User: The target is a DUF1493 family protein from an unclassified Caulobacter, possibly one domain of it: MSREEARDRVVAKLRELTFLKDKPIADDTEVYADLAIDGDDLEDLALWMARTFGVDVSRAELGRFAPEAGKPALGWFGLRAYKSLTVADLLDAVETKRWPAR
The starting binder is a nanobody, numbered sequentially along its chain: QVQLVESGGGSVQAGGSLRLSCAASGYTYSIKAIAWFRQAPGKGDERVAVIVTSTGATNYADSVKGRFTISQDNAKNTVYLQMNSLKPEDTALYYCASATRSGGDDGFENWGQGTQVTVSS
Where do they meet?

Reply: The site includes the target's F19 and L20 in a loop, a patch around Y32 and A36, and the acidic D38, D40, D41 and D44. Every structure and outcome here comes from computation rather than experiment. Each step is compared with the reference, meaning the best design so far.

User: The binder's K32, in CDR1, lies against the target's F19 and forms salt bridges with D38 and D41. If it acquires K32→S, which way would binding move?

Reply: Sharply downward, the prediction says. No reliable pose emerges. Serine probably lacks both the reach and the positive charge to engage those aspartates.

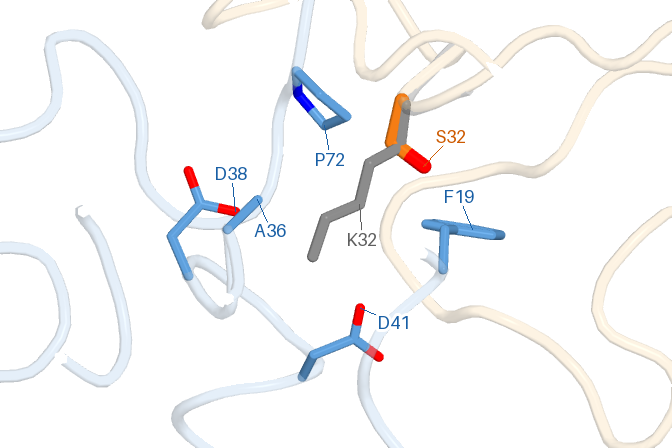
K32→S laid onto the earlier pose, with the old side chain gray, the new one orange and the target's F19, D38 and D41 blue. Throughout, dashed lines are the polar contacts of just the one model drawn; the text follows the consensus of the predictions, so the two can differ.

User: In CDR3, S102 touches the target's L17 and F19 and hydrogen-bonds to the backbone of E16 and L17. Rank S102→A against the reference.

Reply: The variant is predicted to bind more strongly and becomes the reference. Alanine gives up those hydrogen bonds but touches L17, T18 and F19 and keeps a backbone bond to D41. The binder's R101 and G103 now engage D41 too, so a small nonpolar residue may let the loop settle closer.

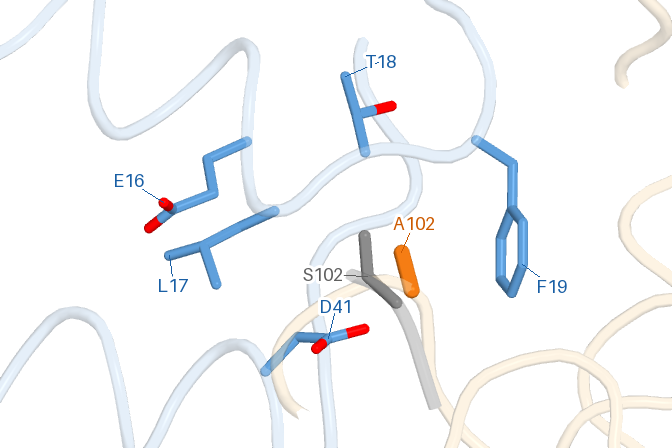
S102→A beside the target's L17, T18, F19 and D41.

User: Back at the binder's K32, between the target's F19 and the aspartates, I'm worried K32→Y might wreck binding. Should I be?

Reply: Yes, binding is predicted to worsen greatly, with no dependable pose. Since both a small and a large neutral residue fail here, lysine's charge is probably what matters.

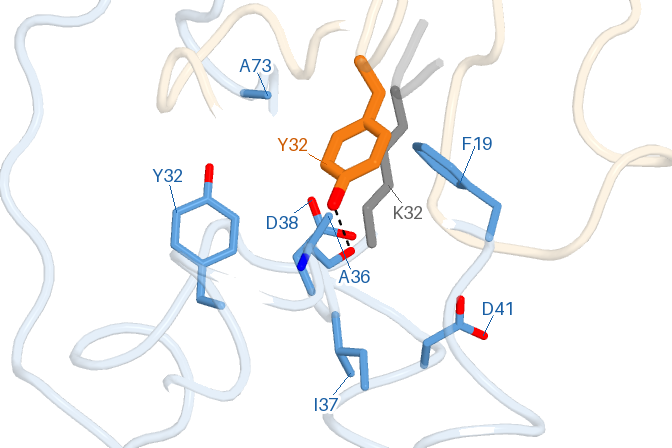
K32→Y near the target's F19, D38 and D41.

User: The binder's I31 in CDR1 grazes the target's W76, V50 in CDR2 touches F19, and R101 in CDR3 forms salt bridges with D41 and D44. Does a variant with I31→F, V50→L and R101→N outperform the reference?

Reply: No, it is predicted to underperform badly, and its placement is uncertain. Losing arginine's charge is a plausible cause, but the larger residues at 31 and 50 could also contribute.

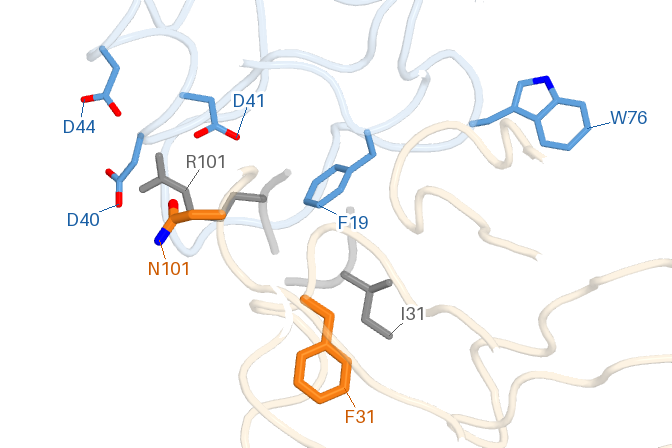
R101→N and I31→F with the target's F19, D41, D44 and W76.

User: Besides I31 near the target's W76, the binder has A102 against L17, T18 and F19, and both A102 and G103 bond to D41 through their backbones. How would you describe the impact of I31→V, A102→I and G103→K?

Reply: Strongly negative, most likely. The model cannot place this variant with confidence. Bulkier residues may crowd a close-fitting stretch of CDR3, though no single change can be blamed.

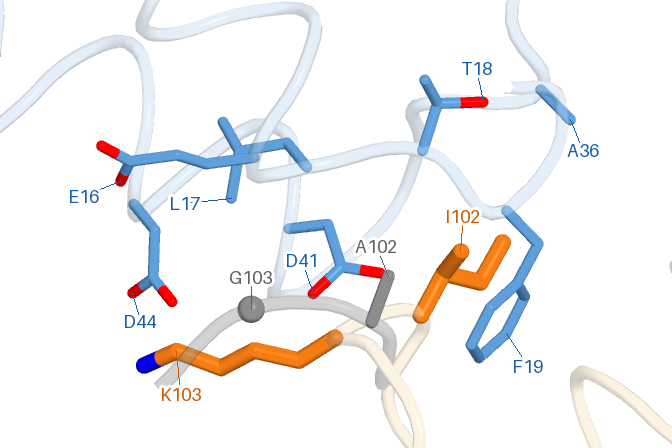
A102→I and G103→K near the target's L17, T18, F19 and D41.

User: N59 in CDR2 rests on the target's L20. Suppose the reference acquires N59→F: where does binding go?

Reply: Downward, most likely. Phenylalanine touches D22 instead of L20, while the binder's R47 loses its hydrogen bond to the F19 backbone and V50 loses contact with F19. The ring seems to disturb the fit around this target loop.

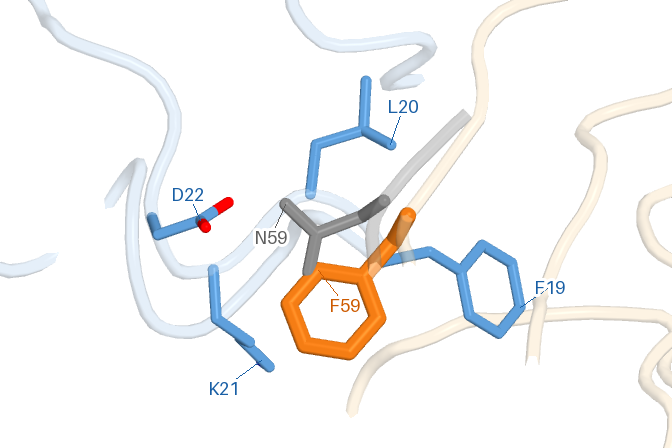
N59→F beside the target's F19, L20, K21 and D22.

User: Its neighbor T58 only brushes the target's L20. Which binds more strongly, T58→A or the reference?

Reply: Neither; they look equivalent in the prediction, so the reference stays. Alanine brushes L20 too, suggesting that threonine adds little here.

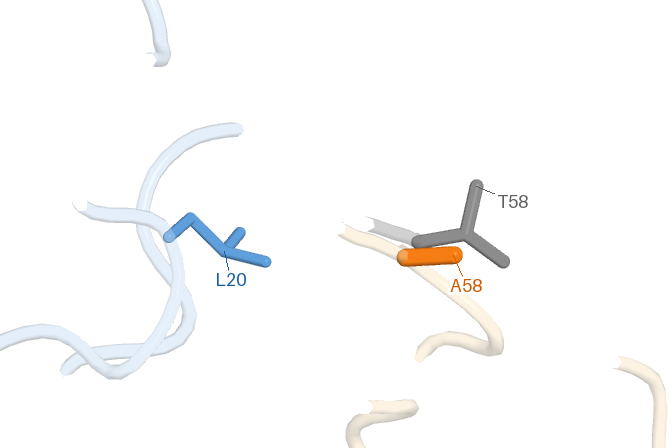
T58→A next to the target's L20.

User: D105 in CDR3 has no lasting contact with the target. Should I worry about D105→P?

Reply: No, it seems to leave predicted binding alone, and the reference is unchanged. Proline also stays clear of the target, and the loop apparently tolerates its stiffness.

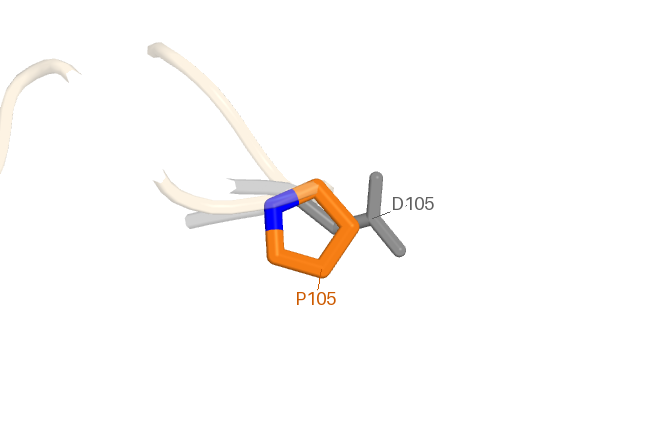
D105→P, with no target residue close enough to draw.

User: The binder's A33, in CDR1, sits against the target's F19. Does A33→G outperform the reference?

Reply: No, they are expected to perform alike, and alanine stays for this step. Glycine only skims F19, while the binder's T55 gains contact with A36. The loss and gain may offset each other.

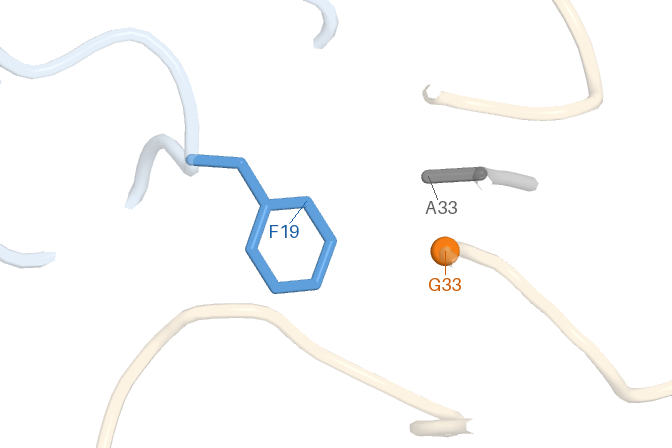
A33→G beside the target's F19.

User: Now combine A33→G, again at the target's F19, with S54→N and E109→Q. In CDR2, S54 hydrogen-bonds to the target's Y32 and, backbone to backbone, to G78. E109 in CDR3 makes no steady contact. What is the impact?

Reply: Positive, most likely, and all three carry forward. N54 trades serine's bonds for a hydrogen bond to the target's D38, G33 skims F19, and Q109 remains out of contact. The new bond may help, as may shedding a negative charge when facing an acidic site. Glycine alone was neutral, but neither of the other changes is isolated.

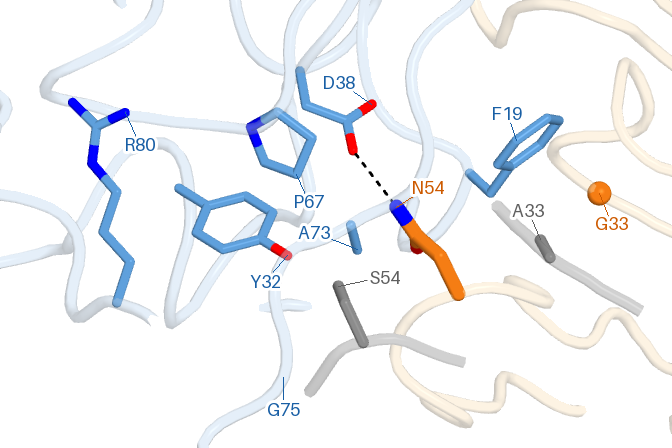
S54→N and A33→G with the target's F19, Y32 and D38.

User: V52 in CDR2 contacts the target's F19 and A36. With V52→A, which direction would binding move?

Reply: Upward, by the prediction, making this the reference. Alanine touches both only lightly, but the binder's N54 gains contact with the target's Y32 and a hydrogen bond to the A36 backbone, and T55 meets A36. Trimming the side chain probably lets CDR2 move closer.

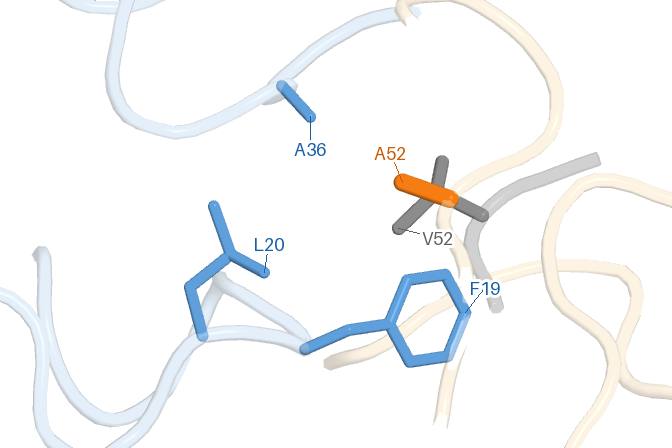
V52→A near the target's F19, L20 and A36.

User: The binder's G33 makes only glancing contact with the target's F19. Rank G33→M against the reference.

Reply: The reference is predicted to bind more strongly. Methionine reaches F19 and L20, and some contacts appear elsewhere, but the binder's V50, T55 and A57 lose their hold on F19, A36 and L20, respectively. Glycine and alanine both fit here, so the longer chain may wedge CDR2 away.

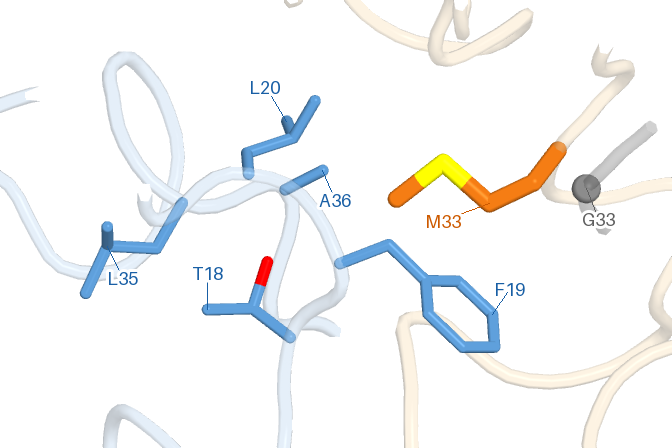
G33→M among the target's F19, L20 and A36.

User: Y29 in CDR1 leans on the target's P72. Could Y29→W wreck binding?

Reply: No, predicted binding stays about level, and tyrosine remains. Tryptophan just grazes G70 and P72, so the larger ring seems to find nothing more to grip.

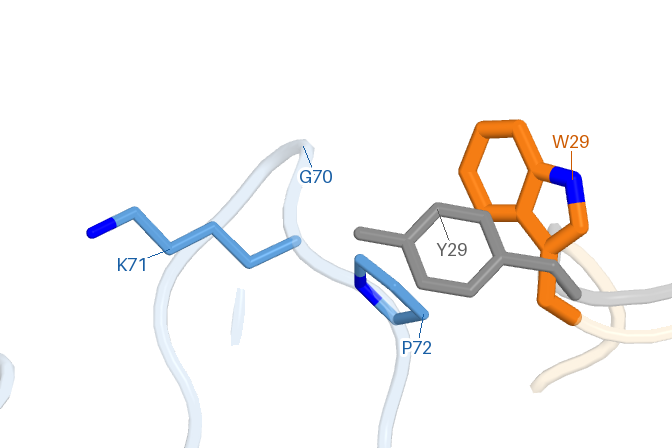
Y29→W near the target's G70, K71 and P72.

User: In CDR3, R101 touches the target's D40 and pairs with D41 and D44, A102 touches T18 and F19 and bonds to D41, and G104 has no steady contact. Do R101→Y, A102→G and G104→P together outperform the reference?

Reply: No, they fall far short in the prediction, leaving no trustworthy pose. Arginine's charge is gone again, but glycine and proline could also reshape the loop, so the cause is unresolved.

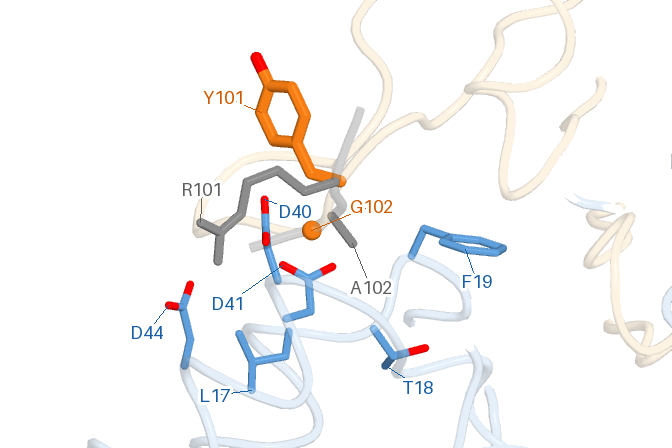
A102→G and R101→Y with the target's T18, F19, D40, D41 and D44.

User: How would you describe the impact of R101→H alone, at that same spot against the target's D40, D41 and D44?

Reply: Very negative, most likely. Histidine only brushes D40 and forms neither salt bridge. The binder's N54 and T55 lose contacts at the target's Y32 and A36, while R47 picks up K21 and D22, suggesting a shifted pose. Histidine is shorter and mostly neutral, so the aspartates probably need arginine's reach and charge. That also fits the asparagine and tyrosine variants.

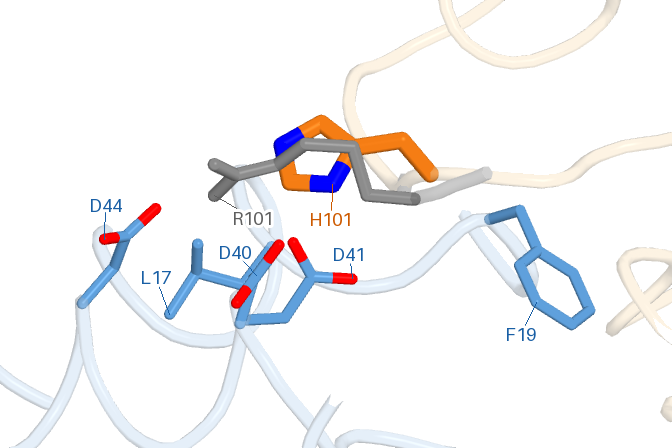
R101→H facing the target's D40, D41 and D44.

User: T55 in CDR2 lies against the target's Y32 and A36. If the reference acquires T55→I, which way would binding move?

Reply: Upward, most likely, and the change is kept. Isoleucine retains both contacts and adds the target's A33. A larger nonpolar side chain probably suits this ring and these methyl groups better than threonine does.

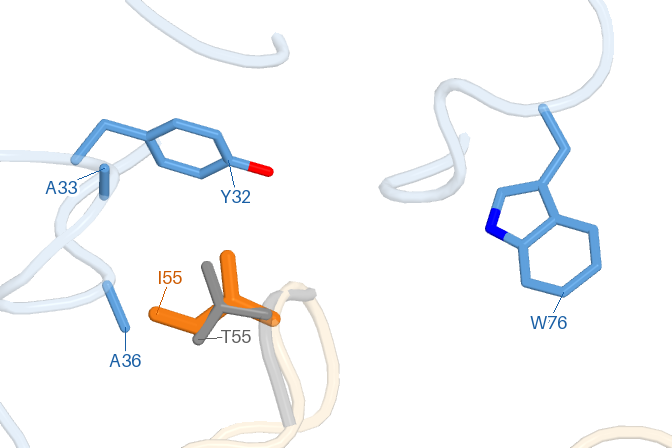
T55→I against the target's Y32, A33 and A36.

User: Which design comes out best overall?

Reply: The one carrying A33→G, V52→A, S54→N, T55→I, S102→A and E109→Q: QVQLVESGGGSVQAGGSLRLSCAASGYTYSIKGIAWFRQAPGKGDERVAVIATNIGATNYADSVKGRFTISQDNAKNTVYLQMNSLKPEDTALYYCASATRAGGDDGFQNWGQGTQVTVSS
It is predicted to bind far better than the start, although confidence in its interface is only moderate.

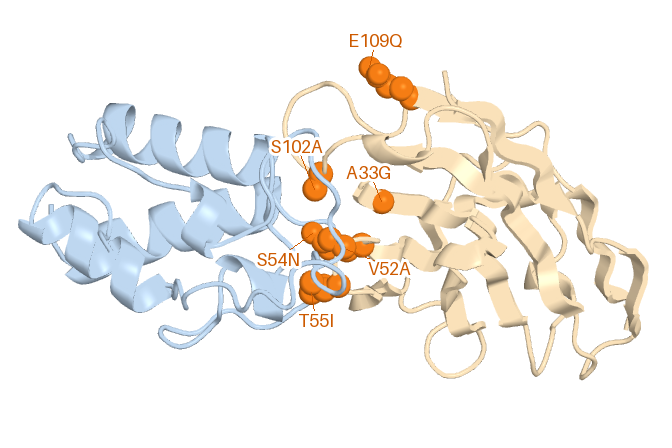
The final complex, with the target pale blue, the binder pale orange and the changed side chains as orange spheres.

User: So what does this target want from a binder?

Reply: The predictions favor long, positive side chains facing its aspartates: the binder's K32 at D38, and R101 at D41 and D44. Every variant that replaces either fares far worse.

They also favor a close fit around the target's F19, which the binder's K32, V50, A99, A102 and F108 surround while R47 bonds to its backbone. Small residues suit binder positions 33, 52 and 102. At the target's Y32 and A36, the predictions prefer nonpolar isoleucine at 55, with asparagine at 54 alongside to hydrogen-bond to A36 and D38. The changes tried at 29, 58 and 105 make little difference.

The things to avoid are removing either positive charge and adding bulk near the target's F19 and L20, as methionine at 33 and phenylalanine at 59 do.